The target is a ChsH2 C-terminal OB-fold domain-containing protein from Alphaproteobacteria: MGSRLDDEPTKDVNPVVSEILRRAKTGELCCLSCAAGCGATDYAARICPLCGKPVELRPVSGRGRIHSYSVFHAPFNSKLPAPYTVLLVELEEGPRLAVVFDGEGGPPQKVGDAVVFSGADDGIVRFSMA

The starting binder is a nanobody, numbered sequentially rather than by an antibody scheme: EVQLLESGGGEVQPGGSLRLSCAASGFTFSDYGMSWYRQAPGKQREWVSYITSGGNTLYAESVKGRFTISRDNAKNTLYLQMSSLRAEDTAVYYCAKDAVSDKYLIILFPPDVWGQGTLVTVKP

Computed backbone of the complex, before any changes:
């Protein structure tokens, strides 16, 4: 098991998510993508819906824009007590990710601001202002 | 196995309200984040709202302040309270389950299981 939350819910390990977190911890953010280059896709799919070729994990740029955000008031784990800001980031490649904002004060100034992958540890992926 | 069944759709006047429900079964509902999506005729399916297992919420900008997502973990039910409805809210609304528990914040989209959808029509 990679980094997991301290509240100890039912163990429900998805191998794709575990691998994404493992690579992110070393600095490489990845998404599922069509092997034939159609782009990033739904990791629940085994094949690309556009061309029928397999999907695979591929690195992404780590750049995106804030699509939505909220302050979360429940603790995530012992290393991320509430409150903290969660961003829904739309990556340049298309996928949207819910990530933790890595910045002082509060949420970013506004939806649409540019953000960038800034690291991952303990099951938490962080993005900061670009 | 995993099943999501939406209900509560129907016709409504502009400015009106509807409450959608989604009955979930086949998984430990309280461990997972849940979403609402919608698909208008001729358009791609779009994300509407998300709620964590612990009740924290996110909304698409187009529905913020008008829609409220909520959940009742004891009843395995997800809700979407829609108010101030507009013609552009006309769509089939889908309940959706995260692929993994929301202990992993990196990949909450796209979901792995979808409901059949419930039609909401806001009359012109």

The site has two parts. The binder's CDR2 loop lies along the target strand from His67 to Phe72, while CDR3 reaches a largely hydrophobic surface that includes Val17, Leu21, Phe76 and Leu97. All structures and outcomes here are computed, and none is confirmed by experiment.

We begin by changing binder leucine 105 to phenylalanine, isoleucine 107 to leucine and proline 110 to glycine. The variant ranks far higher and becomes the best design so far. The binder shifts: Phe105 leaves target Phe76 for Val17, Leu21 and Gly123, and Leu107 settles against target Leu97. Gly110 gives up proline's contact with target Asp42. Glycine's flexibility may let the loop seat better, but no single change can take the credit.

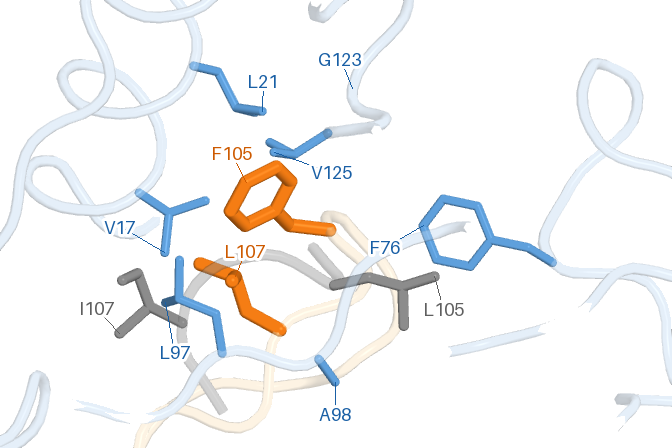
Leucine 105 to phenylalanine and isoleucine 107 to leucine, with old side chains gray, new ones orange, and target residues including Val17, Leu21 and Leu97 blue. Dashes in these pictures mark polar contacts in a single prediction; the discussion ignores those that don't recur across predictions.

Next come leucine 58 to tyrosine, aspartate 102 to lysine and leucine 107 to methionine. This step falls far behind in the prediction. No reliable pose emerges, so we reason from the old contacts. Leu58 rests on target Ser68, Tyr69, Ser70 and Phe72, where its particular shape may matter.

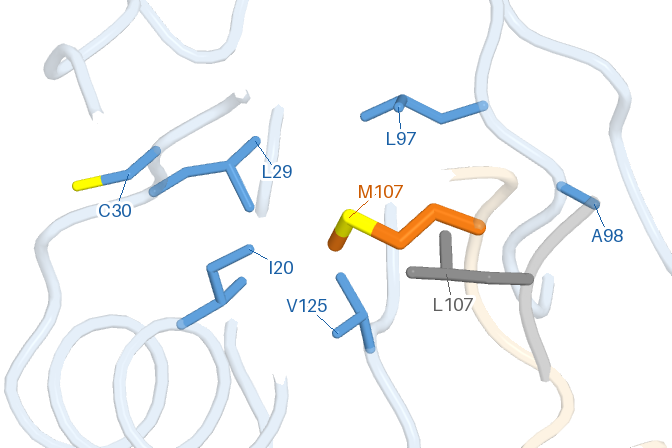
Leucine 107 to methionine, with target Ile20, Leu97 and Val125.

Changing aspartate 31 to serine, isoleucine 106 to leucine and leucine 107 to valine leaves the ranking about level, and the changes are not kept. Position 31 has no lasting contact either way. Leu106 covers target Phe76 and Tyr84 as isoleucine does, while the shorter Val107 only grazes target Leu97 and Ala98. Conservative aliphatic swaps appear tolerated here.

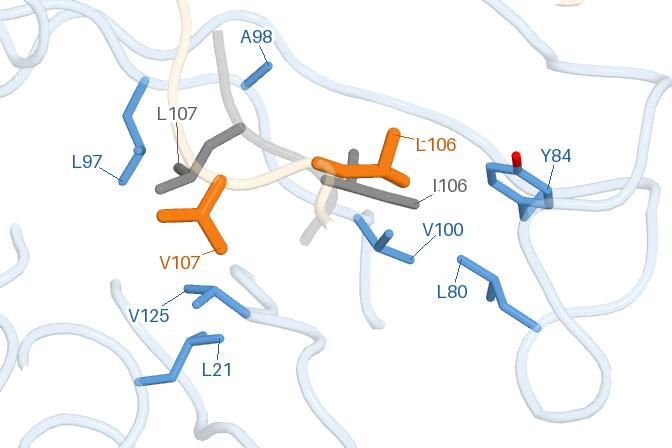
Isoleucine 106 to leucine and leucine 107 to valine, with target Tyr84, Leu97 and Ala98.

Now take asparagine 56 to methionine, leucine 108 to glutamate and phenylalanine 109 to valine. Together they are expected to hurt. The binder docks differently, with Glu108 forming a salt bridge to target Arg4. Asn56's hydrogen bond to the backbone of target His73 is lost, as is Phe109's packing against target Val17, Ile20 and Tyr43. A new charge pair apparently does not repay these losses.

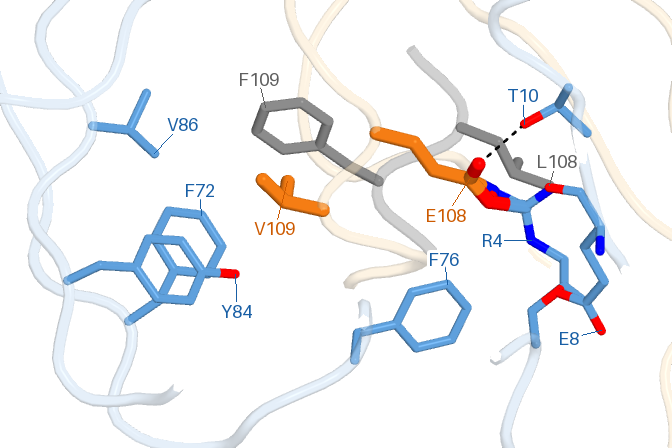
Leucine 108 to glutamate and phenylalanine 109 to valine, with target Arg4, Phe72 and Phe76, the old binder overlaid on the new pose.

With tyrosine 59 to phenylalanine, tyrosine 104 to glycine and phenylalanine 109 to histidine, the design ranks lower. Position 59 bonds to target Ser68 through its own backbone, so that bond survives. Gly104 loses a faint contact with target Val13. The pose shifts, and His109 merely brushes target Tyr43, which binder Leu108 now covers. Histidine is probably too polar for phenylalanine's hydrophobic patch.

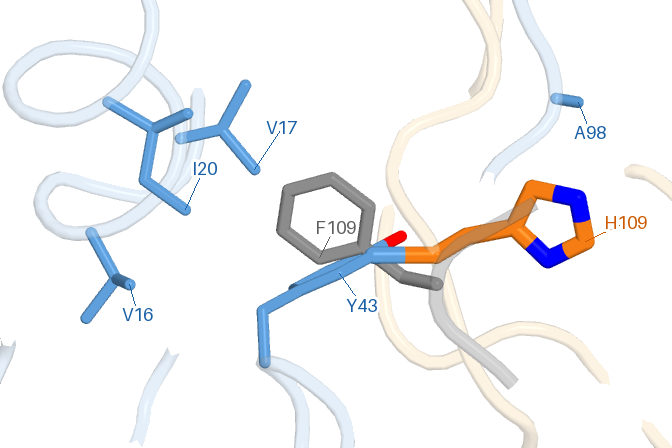
Phenylalanine 109 to histidine, with target Val17, Ile20 and Tyr43.

The next step changes asparagine 56 to glutamine, tyrosine 59 to asparagine and aspartate 112 to serine. It comes out behind in the prediction. Gln56 keeps target Phe72 but loses Ala74 and the bond to His73. Asn59 retains its backbone bond, and Ser112 drops a light touch on target Ala44. These contacts do not single out a cause.

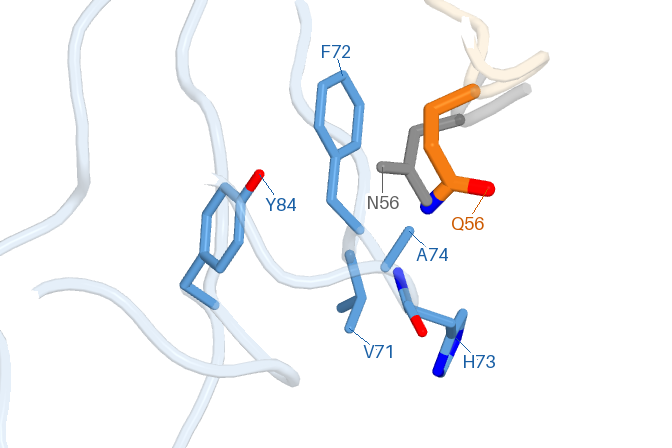
Asparagine 56 to glutamine, with target Phe72, His73 and Ala74.

Consider leucine 58 to tyrosine, phenylalanine 105 to isoleucine and proline 111 to leucine. The variant ranks far lower and cannot be placed with confidence. The earlier step containing Tyr58 also ends this way, which casts suspicion on it, although removing the ring at 105 or the stiffening proline may contribute.

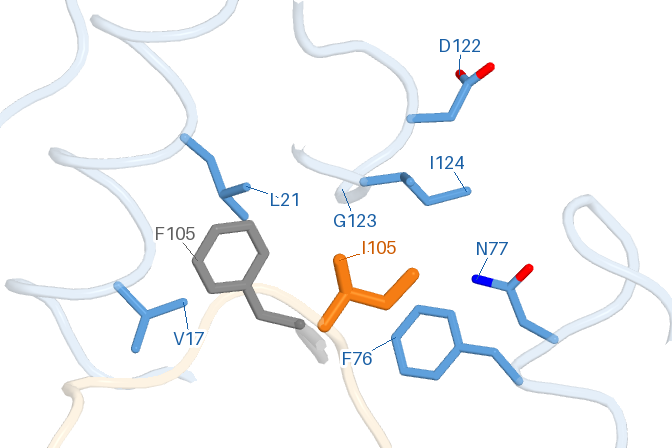
Phenylalanine 105 to isoleucine, overlaid on the earlier pose, with target Val17, Leu21 and Gly123.

Threonine 52 to tyrosine, asparagine 56 to tyrosine and phenylalanine 105 to asparagine are jointly expected to hurt. In a shifted pose, both CDR2 positions leave target Phe72 for Asn14, and Asn105 finds no steady partner. Two large rings may be too much where small side chains fit against the strand.

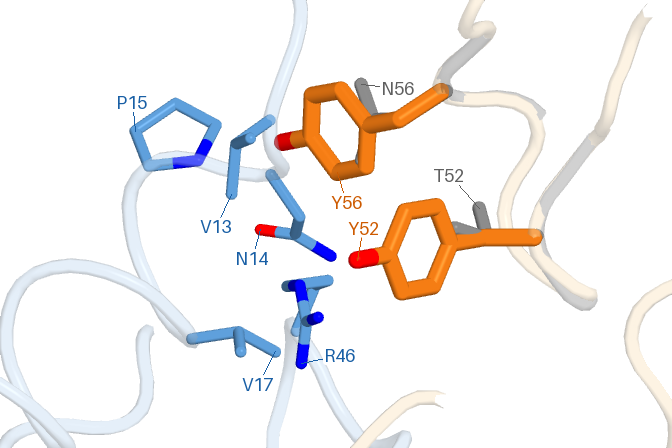
Threonine 52 and asparagine 56 to tyrosine, with target Asn14 and Pro15, the old binder overlaid on the new pose.

We turn to lysine 103 to arginine, phenylalanine 105 to serine and leucine 107 to isoleucine. The result is roughly a tie, and the best design so far stands. Arg103 makes no lasting contact. Ser105 trades hydrophobic packing for a hydrogen bond to the backbone of target Gly123, while Ile107 moves from target Leu97 to Leu21 and Val125. These gains may offset the missing ring.

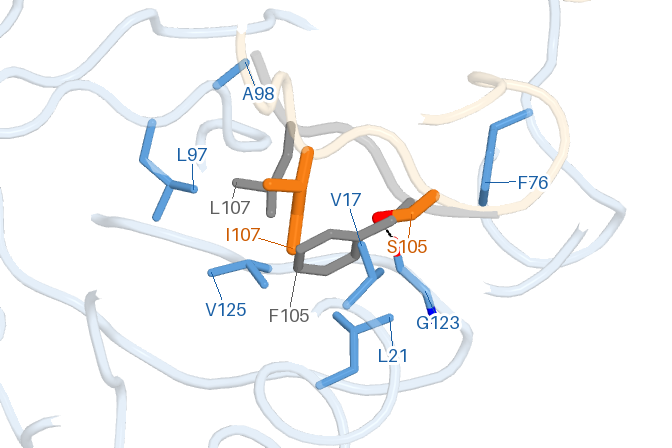
Phenylalanine 105 to serine and leucine 107 to isoleucine, with target Leu21, Gly123 and Val125.

Leucine 58 to tyrosine now appears with lysine 103 to arginine and phenylalanine 109 to leucine. The design ranks far lower, and its pose is uncertain. Lys103 only grazes target Phe76, so the likelier causes are Tyr58 against the target strand and the loss of the ring that covers target Val17, Ile20 and Tyr43.

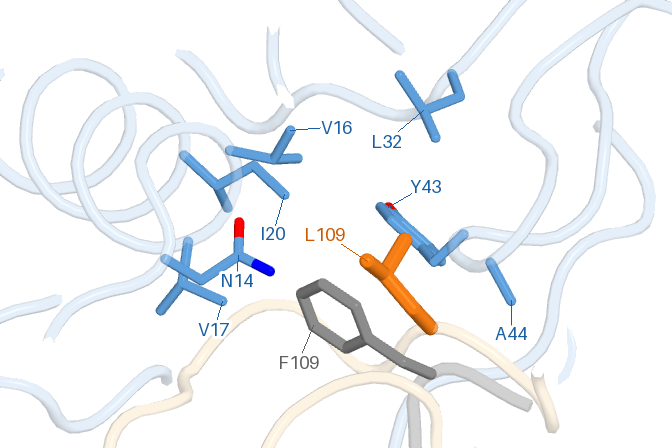
Phenylalanine 109 to leucine, overlaid on the earlier pose, with target Val17, Ile20 and Tyr43.

Now combine asparagine 56 to glutamine, phenylalanine 105 to valine and leucine 107 to methionine. This comes out ahead in the prediction and becomes the best design so far. Gln56 lies against target Phe72 and Ala74 without the His73 bond, Val105 keeps target Leu21, and Met107 keeps target Leu97. Elsewhere, binder Tyr104 gains packing against target Pro9, so the changes together perhaps let the loop resettle. Gln56 and Met107 each appear in an earlier losing variant: a poor combination does not condemn every member.

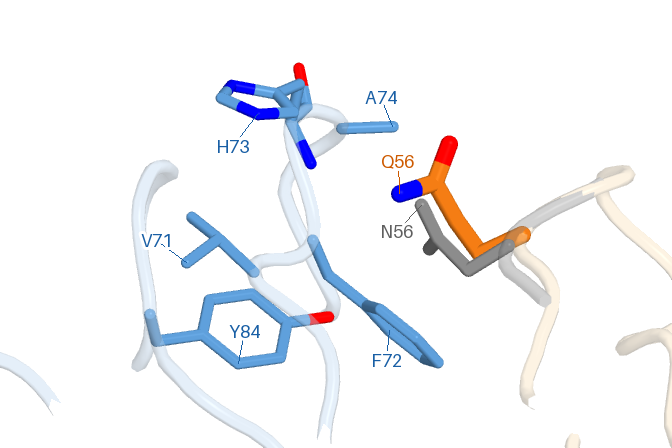
Asparagine 56 to glutamine, with target Phe72, His73 and Ala74.

From this design, we change glutamine 56 to arginine, leucine 58 to asparagine and valine 100 to glycine. The step is expected to hurt greatly, and it yields no dependable pose. Asn58 puts a polar group where leucine covers target Tyr69 and Ser70, Gly100 removes the side chain that meets target Val17, and Arg56 brings a charge near target Phe72. Any of these could be responsible.

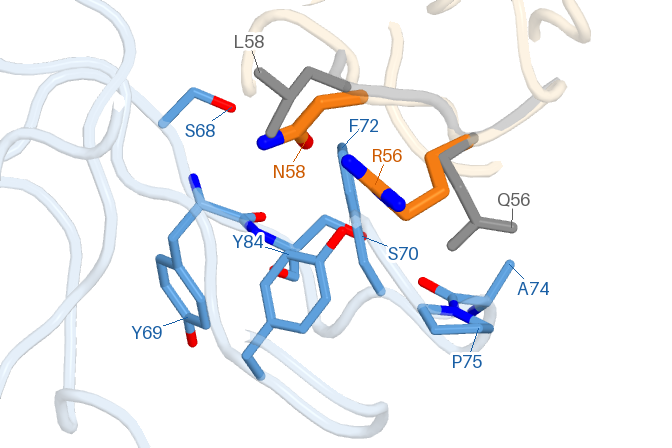
Glutamine 56 to arginine and leucine 58 to asparagine, overlaid on the earlier pose, with target Tyr69, Ser70 and Phe72.

With glutamine 56 to valine, aspartate 102 to phenylalanine and leucine 108 to phenylalanine, the variant ranks lower. The binder takes a different pose: Val56 meets target Val13 instead of Phe72 and Ala74, Phe108 leaves target Ala98 for Pro9 and Phe76, and Phe102 just skims target Ala44. The added hydrophobic surface apparently does not make up for the displaced contacts.

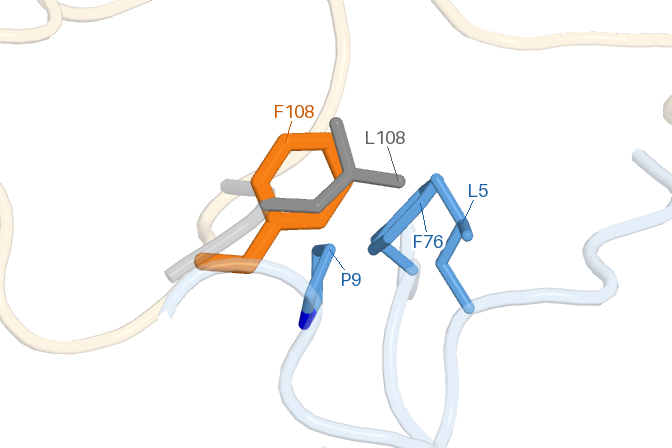
Leucine 108 to phenylalanine, with target Leu5, Pro9 and Phe76, the old binder overlaid on the new pose.

Next are leucine 58 to valine, aspartate 102 to alanine and isoleucine 106 to tryptophan. They come out far behind in the prediction, with no clear placement. Ile106 sits against target Phe76, Tyr84 and Val100 and shares a backbone hydrogen bond with target Gly123. Tryptophan may be too bulky there, and valine may be too short to stand in for Leu58.

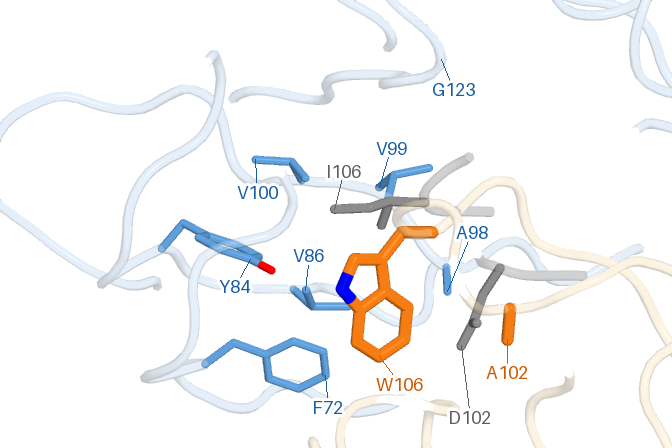
Isoleucine 106 to tryptophan and aspartate 102 to alanine, overlaid on the earlier pose, with target Tyr84, Val100 and Gly123.

Consider glutamine 56 to asparagine, methionine 107 to isoleucine and glycine 110 to proline, each a return to the starting residue. The variant ranks far lower. In a shifted pose, Asn56 regains its bond to target His73, Ile107 leaves target Leu97 for Leu21 and Val125, and Pro110 presses on target Asp42 and Tyr43. The contacts alone do not explain the drop. Since Asn56 and Ile107 occur together in an earlier tie, proline's rigidity is the likeliest cause, though it is never tested alone.

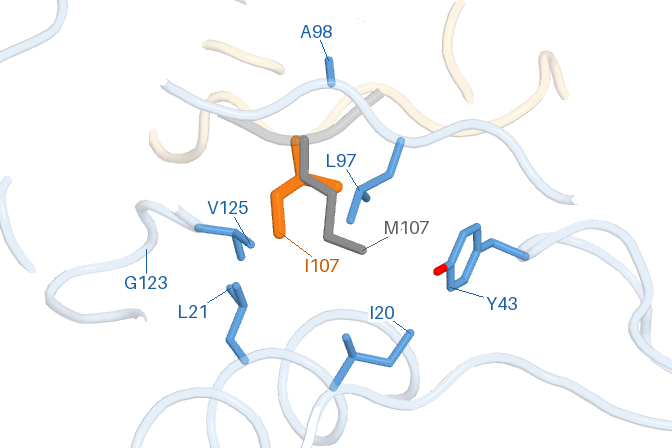
Methionine 107 to isoleucine, with target Leu21, Leu97 and Val125.

The best design overall carries asparagine 56 to glutamine, leucine 105 to valine, isoleucine 107 to methionine and proline 110 to glycine. It ranks far higher than the start, and its interface is predicted with confidence: EVQLLESGGGEVQPGGSLRLSCAASGFTFSDYGMSWYRQAPGKQREWVSYITSGGQTLYAESVKGRFTISRDNAKNTLYLQMSSLRAEDTAVYYCAKDAVSDKYVIMLFGPDVWGQGTLVTVKP

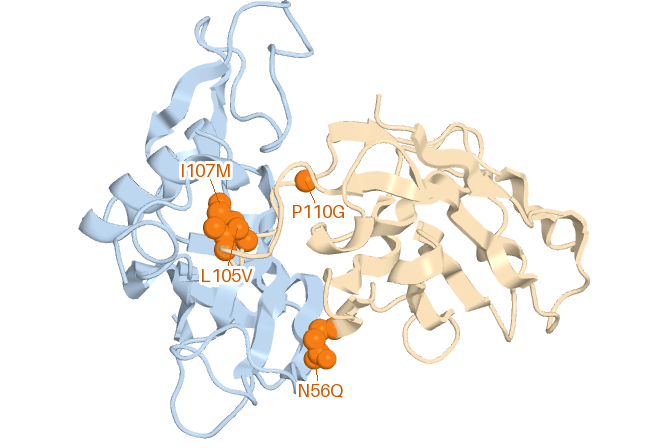
The whole final complex, with the target pale blue, the binder pale orange and the side chains that differ from the start as orange spheres.

Along the target strand, the predictions favor binder Trp47 against target His67, Ser68 and Leu88, backbone hydrogen bonds from binder positions 57 and 59, and neutral polar side chains, Thr52 and Gln56, beside target Phe72. They favor keeping binder Leu58: every variant that replaces it ranks far lower, though always with other changes.

In CDR3, they favor aliphatic side chains at 100, 106 and 108, a hydrophobic one such as methionine at 107, aromatic rings at 104 and 109, and glycine at 110. Position 105 is more permissive, with valine enough to reach target Leu21. The combinations they disfavor include bulky rings at binder positions 52, 56, 58, 106 or 108, charges at 56 or 108, loss of Phe109, and proline at 110.